Replacing side chains in a minibinder against an apple O-methyltransferase domain

The target is a plant O-methyltransferase dimerisation domain-containing protein from Malus domestica.

Target sequence: MGSTGEAQTTPTQVSDEETNLFAMQLVNAPFLPIVLKAALELDLLEIMAKAGLGTFVSPTDLASQLPTKNPDDPVMLDRMMHLLVSYSILTYSLSMLPDDNVERLYGLGPICKFLT

Starting binder sequence: ESAAEMFLKYIEKLAEKYPTEKTKKALKAAKKIFKKYRKKYPPGEESEEADLYAFAEMYEAFAEVFPEFREEFLQNARLAYWLAFGLEEEESQ

Predicted complex (target, then binder):
Amino acid sequence: MGSTGEAQTTPTQVSDEETNLFAMQLVNAPFLPIVLKAALELDLLEIMAKAGLGTFVSPTDLASQLPTKNPDDPVMLDRMMHLLVSYSILTYSLSMLPDDNVERLYGLGPICKFLT
Amino acid sequence: ESAAEMFLKYIEKLAEKYPTEKTKKALKAAKKIFKKYRKKYPPGEESEEADLYAFAEMYEAFAEVFPEFREEFLQNARLAYWLAFGLEEEESQ
């Protein structure tokens, strides 16, 4: 028994590329103003500025300066700061650790002269 | 205009550009979350915490709709929750 002659192209078949483009843009785009405001309120940029121009700091070092004690603080700071790098507010450097670990260290980007 | 409202408007524009079954489902979920948000927070009464909860809830909904991006959306949701209350421990009971 064959299929019917009503094989219409569904939005799903047309949709895969468009759906992926939609999702990718949501992952990357709208969170920035909130994240930047939070970074300013946590004094993260001030902490980096006090470390010195051209200095890079680790998320673990930044977490040690927060008032909280959450074990996830370094991971969440890393996520937050990486977002700020994608908008050129921060820069990062890779530090090769023993074994095969890589650590991102963060520093102020050029635009931060308006923020500090 | 609150960050949650700007996010909804961005989602609306993006769903118009890419009108698929999944993007319309994501928009519907975001509108439902925003309606709840606006009921609690009329214009002029928004807070950073309220916006962060709205973002987190929207990103959780998107993780369900777009399983290919589930981890990215859940990481964003986790970050939003962390910003909202992970740094404000010791709240009054």

All structures and outcomes here come from computed predictions, and none reflects a measured affinity.

Q: The starting binder is the first template, meaning the best design so far, on which each step is built and against which it is judged. What follows from p.Phe7Met in its first helix and p.Gln75Glu in its fourth?

A: The pair is predicted to be helpful, and both replacements enter the template. Met7 rests against target Pro30, as phenylalanine did. Glu75 stays beside target Arg79 and, being negatively charged, adds a salt bridge, although binder Glu72 and Asn76 lose their hydrogen bonds to that arginine. The charge pairing is a plausible source of the gain, but neither replacement is tested alone.

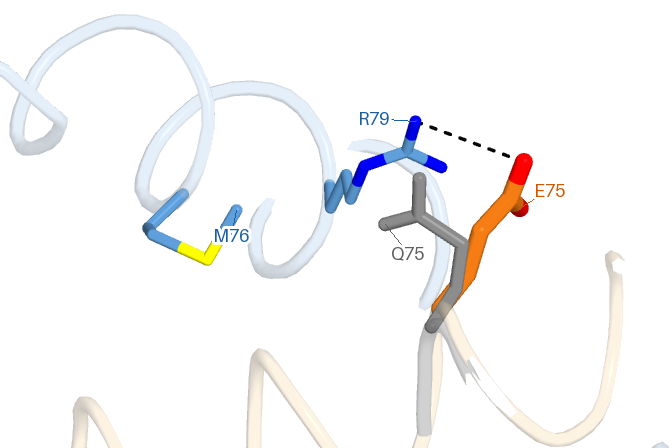
Position 75 with p.Gln75Glu, the old side chain in gray, the new one in orange, and target Met76 and Arg79 in blue. These views use one predicted model apiece and draw its polar contacts as dashes; the text counts only contacts that most of the models share.

Q: How does the binder fare with p.Phe62Tyr in helix 3 and p.Phe73Gln in helix 4?

A: Together they are predicted to be harmful. Both phenylalanines touched target Leu26, and Phe73 also covered target Ala23 and Val27. The binder now sits differently, with Tyr62 against target Val27 and Gln73 against target Met24. Both replacements add polarity over a nonpolar patch, which may explain the loss.

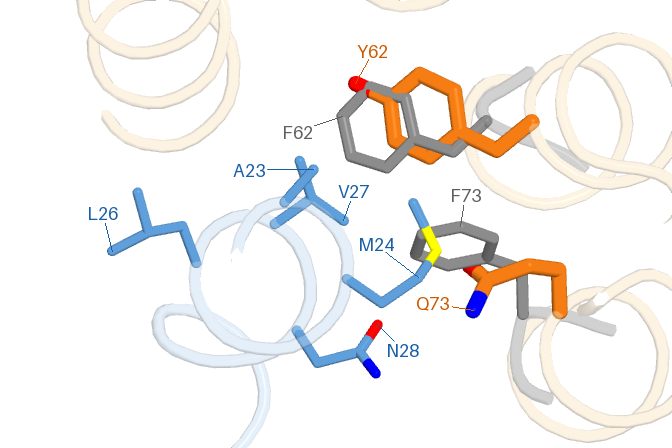
The replacements p.Phe73Gln and p.Phe62Tyr with target Ala23, Met24, Leu26, Val27 and Asn28.

Q: What happens with p.Ile11His in helix 1 and p.Leu83His in helix 4?

A: This step is predicted to be very harmful. In the template, Ile11 meets target Leu26, and Leu83 meets target Val35 and Ala38. The variant cannot be placed reliably on the target, so its contacts are unknown. A polar ring probably suits one or both of these greasy sites poorly.

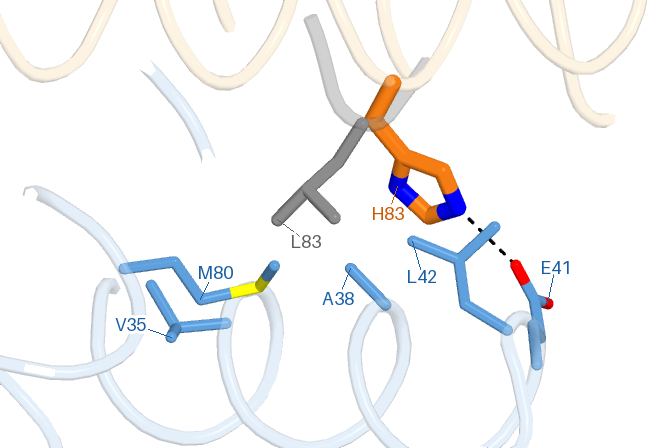
The replacement p.Leu83His with target Val35, Ala38, Glu41, Leu42 and Met80.

Q: What comes of p.Tyr10Leu in helix 1 together with p.Asn76Leu in helix 4?

A: The prediction is that they are very harmful. Tyr10 lay across target Leu26 and Pro30, whereas Leu10 only grazes target Ala29. Leu76 keeps asparagine's contact with target Phe31, but its hydrocarbon side chain cannot hydrogen-bond to the backbone of target Val27. Binder Tyr59 also loses its bond to the target's Leu26 backbone. Either replacement could be responsible.

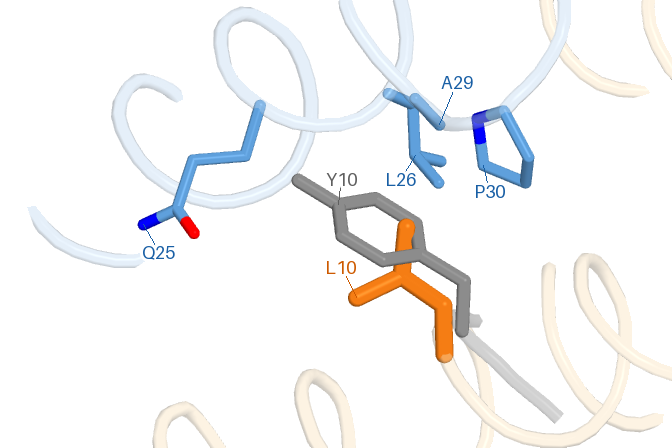
The replacement p.Tyr10Leu with target Gln25, Leu26, Ala29 and Pro30.

Q: How do p.Ala3Met in helix 1 and p.Leu79Tyr in helix 4 turn out?

A: They are predicted to be strongly harmful. Met3 adds target Pro33 to alanine's contact with target Ile34. Tyr79 keeps target Val35 and Met80 and reaches target Met76 and Arg79, but leaves target Phe31, as does binder Ala80. The larger side chains may disturb a snug fit, so touching more of the target need not be an improvement.

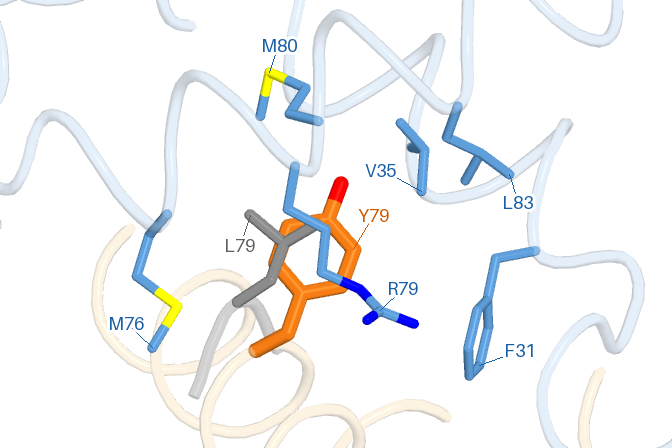
The replacement p.Leu79Tyr with target Phe31, Val35, Met76, Arg79, Met80 and Leu83.

Q: What is the effect of p.Phe69Ala, in the loop before helix 4, with p.Arg78Lys in that helix?

A: The combination is predicted to be harmful. Phe69 covered target Asn20, Ala23 and Met24, while alanine keeps no lasting hold and the binder settles in a different position. Lys78 preserves both the positive charge and the contact with target Met76. The missing ring is the likelier cause, though this step does not isolate it.

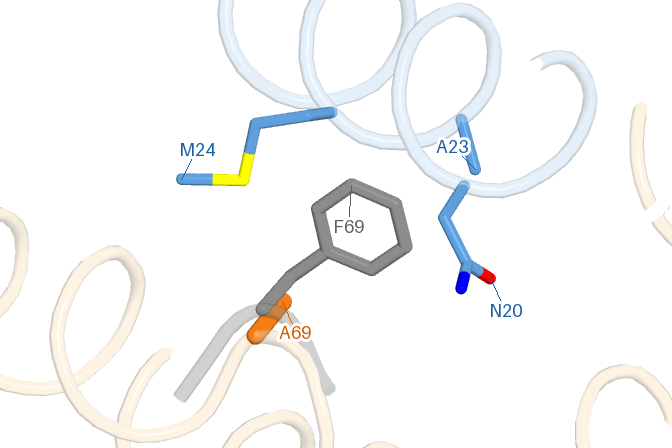
The replacement p.Phe69Ala with target Asn20, Ala23 and Met24.

Q: What do p.Val65Ile in helix 3 and p.Glu72Arg in helix 4 do?

A: They are predicted to be helpful and are both carried forward. Neither valine nor isoleucine at 65 engages the target consistently, and Arg72 leans on target Val27 just as glutamate did. Elsewhere, binder Glu48 trades a salt bridge with target Lys37 for a hydrogen bond to the backbone of target Ala38, and binder Tyr59 loses its backbone bond to target Leu26. These contacts offer no clear explanation for the gain.

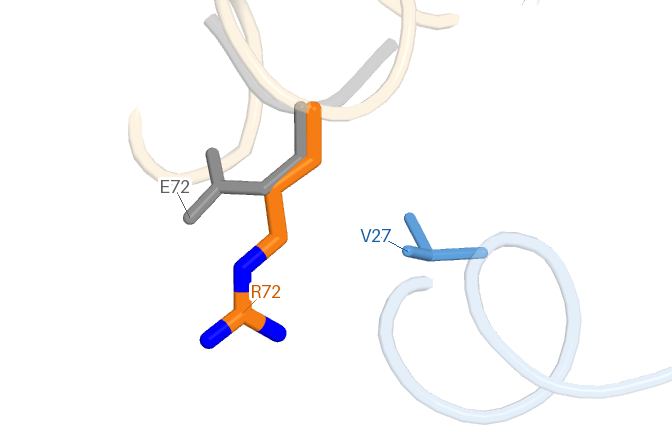
The replacement p.Glu72Arg with target Val27.

Q: On this updated template, how does p.Tyr10Ala in helix 1 fare?

A: It is predicted to be harmful. Tyrosine spread over target Leu26, Ala29 and Pro30, and alanine's methyl group holds none of them. As the only replacement in this step, it suggests that the ring supplies useful nonpolar contact.

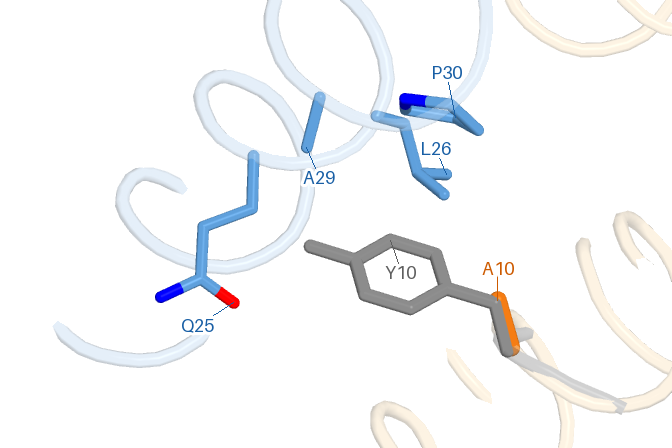
The replacement p.Tyr10Ala with target Gln25, Leu26, Ala29 and Pro30.

Q: What results from p.Asn76Phe and p.Trp82Tyr, both in helix 4?

A: A harmful effect is predicted. Phe76 touches target Val27 and Phe31 but forfeits asparagine's hydrogen bond to the Val27 backbone. Tyr82 retains tryptophan's hydrogen bond to target Asp73 and its contact with target Met76, yet the smaller ring misses target Leu44 and Leu77. Either the lost polar anchor or the reduced nonpolar coverage could account for the result.

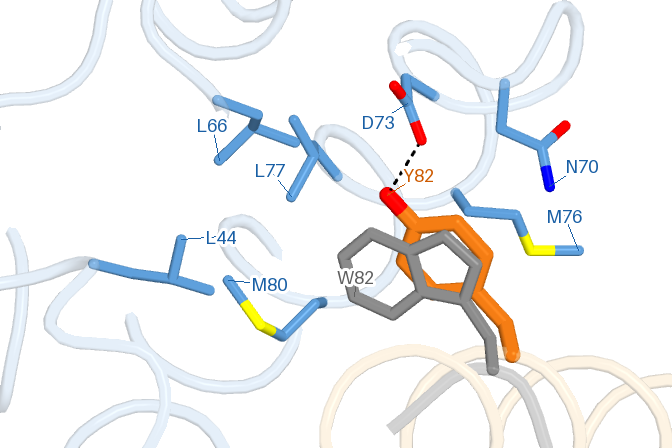
The replacement p.Trp82Tyr with target Leu44, Leu66, Asn70, Asp73, Met76, Leu77 and Met80.

Q: How is the binder affected by p.Tyr59Ala in helix 3 and p.Glu75Leu in helix 4?

A: The pair is predicted to be very harmful. Alanine gives up tyrosine's contact with target Phe31. Leu75 still lies against target Arg79 but has no charge to complement it. Farther away, binder Tyr18 loses its hydrogen bond to target Gln25, hinting that the disturbance spreads. The two replacements' shares cannot be separated.

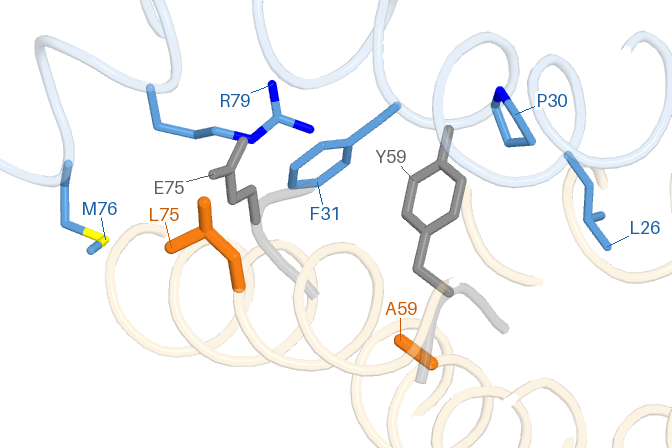
The replacements p.Glu75Leu and p.Tyr59Ala with target Leu26, Pro30, Phe31, Met76 and Arg79.

Q: What does p.Phe73Met in helix 4 do on its own?

A: This replacement is predicted to be harmful. Methionine keeps the contact with target Val27 but lets go of target Ala23 and Leu26. Being nonpolar is apparently not enough here: a broad, rigid ring seems to fill the site better than a flexible chain.

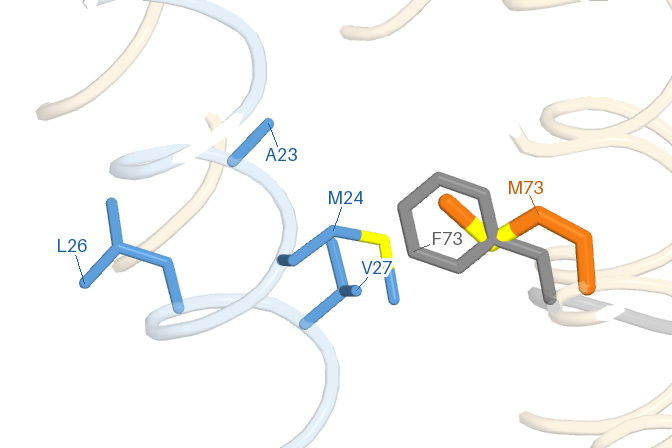
The replacement p.Phe73Met with target Ala23, Met24, Leu26 and Val27.

Q: What is the outcome of p.Ile11Thr in helix 1?

A: It is predicted to be highly harmful. Threonine still touches target Leu26 and even adds target Phe22, so the local contacts do not explain the drop. At a distance, binder Leu52 loses target Ile34 and binder Glu48 loses target Ala38. A smaller, polar side chain may unsettle the binder's own core, a reading that also fits the earlier step with histidine here.

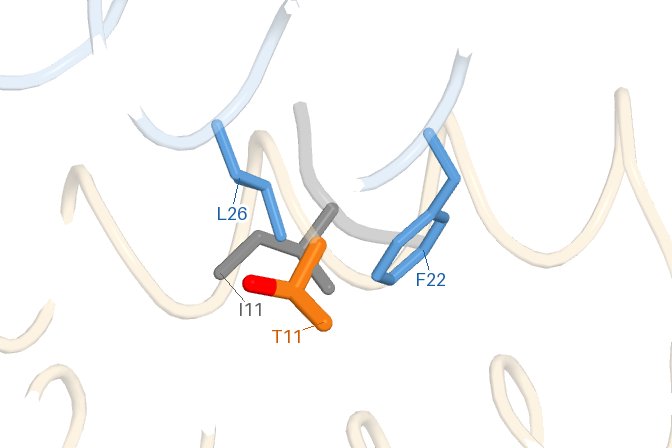
The replacement p.Ile11Thr with target Phe22 and Leu26.

Q: How does p.Glu90Ala, near the end of helix 4, compare with the template?

A: It is predicted to be harmless, scarcely changing the outcome, and is not adopted. Glutamate only brushed target Glu41 and Leu42, and alanine still brushes Leu42. This position at the rim seems to contribute little.

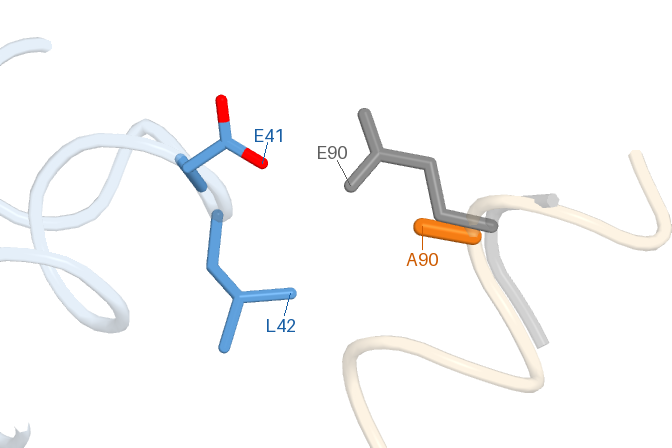
The replacement p.Glu90Ala with target Glu41 and Leu42.

Q: What follows from p.Phe55Val in helix 3?

A: The prediction marks it as harmful. Phenylalanine spanned target Phe31 and Ile34, while the shorter valine reaches only Ile34. Binder Glu48 also parts from target Lys37 and Ala38. Losing the contact between aromatic rings is a likely cost, and valine is less comfortable in a helix as well.

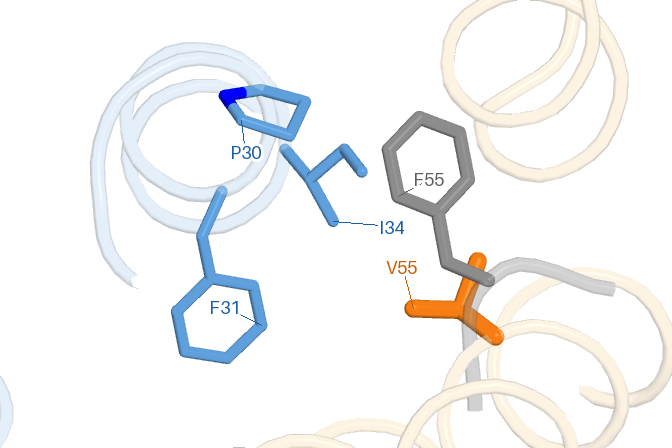
The replacement p.Phe55Val with target Pro30, Phe31 and Ile34.

Q: What happens when p.Tyr59Val in helix 3 accompanies p.Phe73Tyr in helix 4?

A: Together they are predicted to be very harmful. Val59 still touches target Phe31. Tyr73 keeps target Leu26 and Val27 and gains a hydrogen bond to the Leu26 backbone, but loses target Ala23, as glutamine and methionine did. The new bond evidently does not make up for the other changes. Both steps that remove Tyr59 do badly, although each includes another replacement.

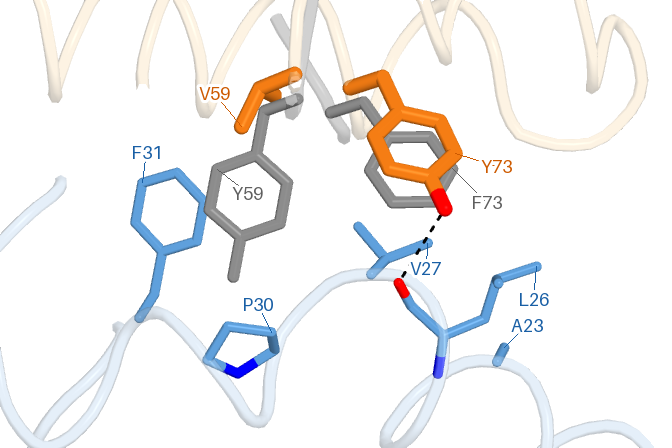
The replacements p.Phe73Tyr and p.Tyr59Val with target Ala23, Leu26, Val27, Pro30 and Phe31.

Q: How does p.Tyr10His in helix 1 turn out?

A: It is predicted to be harmless, about level with the template, which keeps its tyrosine. Histidine gives up target Leu26 and Ala29 but stays against target Pro30. Leucine and alanine both lost that proline in designs that fared worse, so a flat ring against Pro30 may be what matters here.

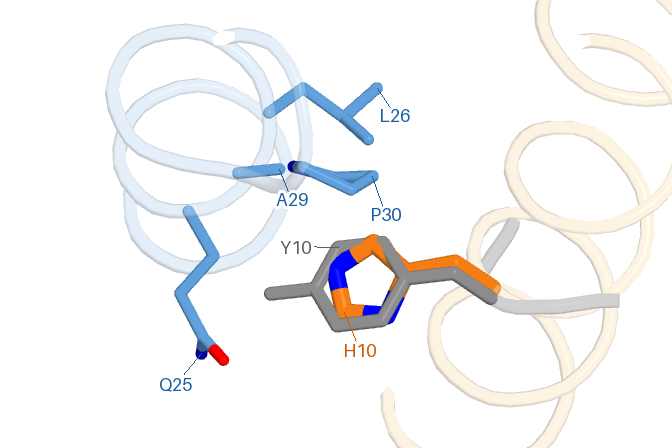
The replacement p.Tyr10His with target Gln25, Leu26, Ala29 and Pro30.

Q: What comes of p.Ala80Leu and p.Leu87Phe, both in helix 4?

A: These replacements are predicted to be harmful. Leu80 touches target Phe31, as alanine did, and Phe87 adds target Glu41 to leucine's contact with target Leu42. Meanwhile binder Trp82 loses target Leu44. The extra bulk may crowd this helix against its surroundings, though which replacement matters is unresolved.

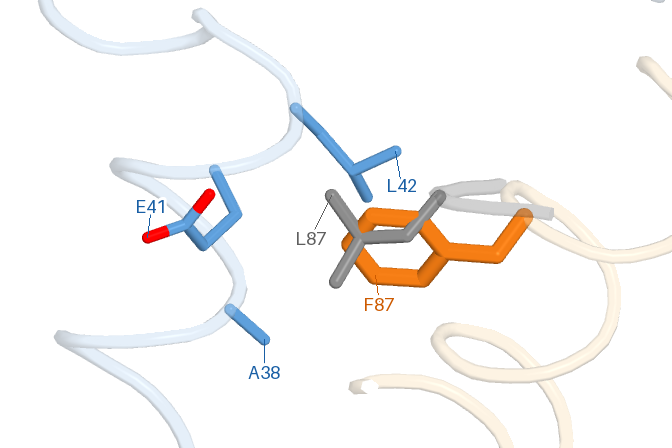
The replacement p.Leu87Phe with target Ala38, Glu41 and Leu42.

Q: What is the effect of p.Met58Phe in helix 3?

A: It is predicted to be helpful and joins the template. Neither side chain makes lasting contact with the target. Neighboring binder Tyr59 regains its hydrogen bond to the backbone of target Leu26, but that bond also returned in steps that brought no gain. Phenylalanine may act indirectly, by firming up the binder's interior.

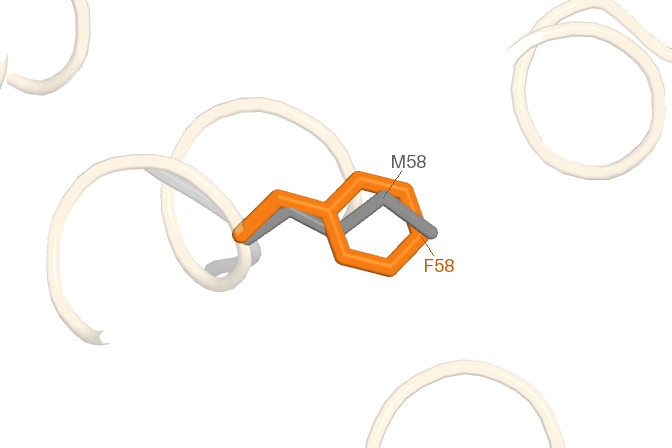
The replacement p.Met58Phe, with no target residue near enough to be drawn.

The best design overall carries p.Phe7Met, p.Met58Phe, p.Val65Ile, p.Glu72Arg and p.Gln75Glu. It is predicted to be far better than the starting binder, and its interface is modelled with confidence.

Final binder sequence: ESAAEMMLKYIEKLAEKYPTEKTKKALKAAKKIFKKYRKKYPPGEESEEADLYAFAEFYEAFAEIFPEFRERFLENARLAYWLAFGLEEEESQ

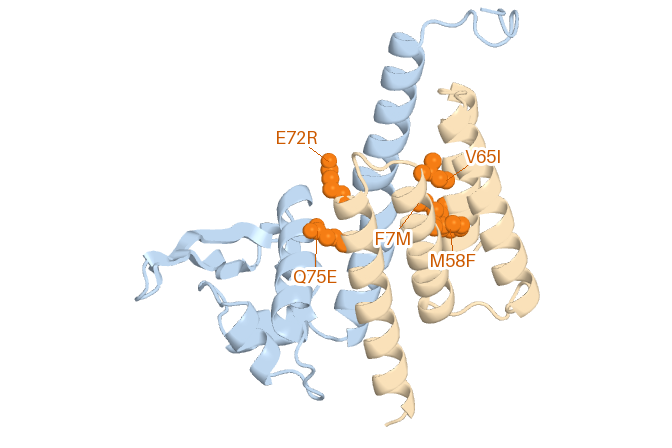
The whole final complex, with the target in pale blue, the binder in pale orange and side chains that differ from the start as orange spheres.

The predictions favor a binder that covers the target's nonpolar helical surface, from Phe22 to Ile34, with well-fitted rings and aliphatic side chains. Single replacements give the firmest guidance: phenylalanine at binder 73 over target Ala23, Leu26 and Val27, phenylalanine at 55 against target Phe31 and Ile34, isoleucine at 11 beside target Leu26, and tyrosine or histidine at 10 against target Pro30. Phenylalanine is also favored at binder 58, away from the target, while position 90 tolerates alanine.

Paired replacements suggest, less firmly, keeping binder Tyr59, Phe62 and Phe69 on that same surface, leucines at 79, 83 and 87, and a small residue at 80. They also support Trp82, which combines nonpolar contact with a hydrogen bond to target Asp73, and an acidic side chain at 75 facing target Arg79. Binder Asn76 stays beside target Phe31, although its hydrogen bond to target Val27 is absent from the final model.

The predictions argue against trimming the central rings, putting polar groups into greasy sites, and adding bulk where the fit is already close. A new contact or hydrogen bond is not enough in itself, since several designs gain one and still fare worse.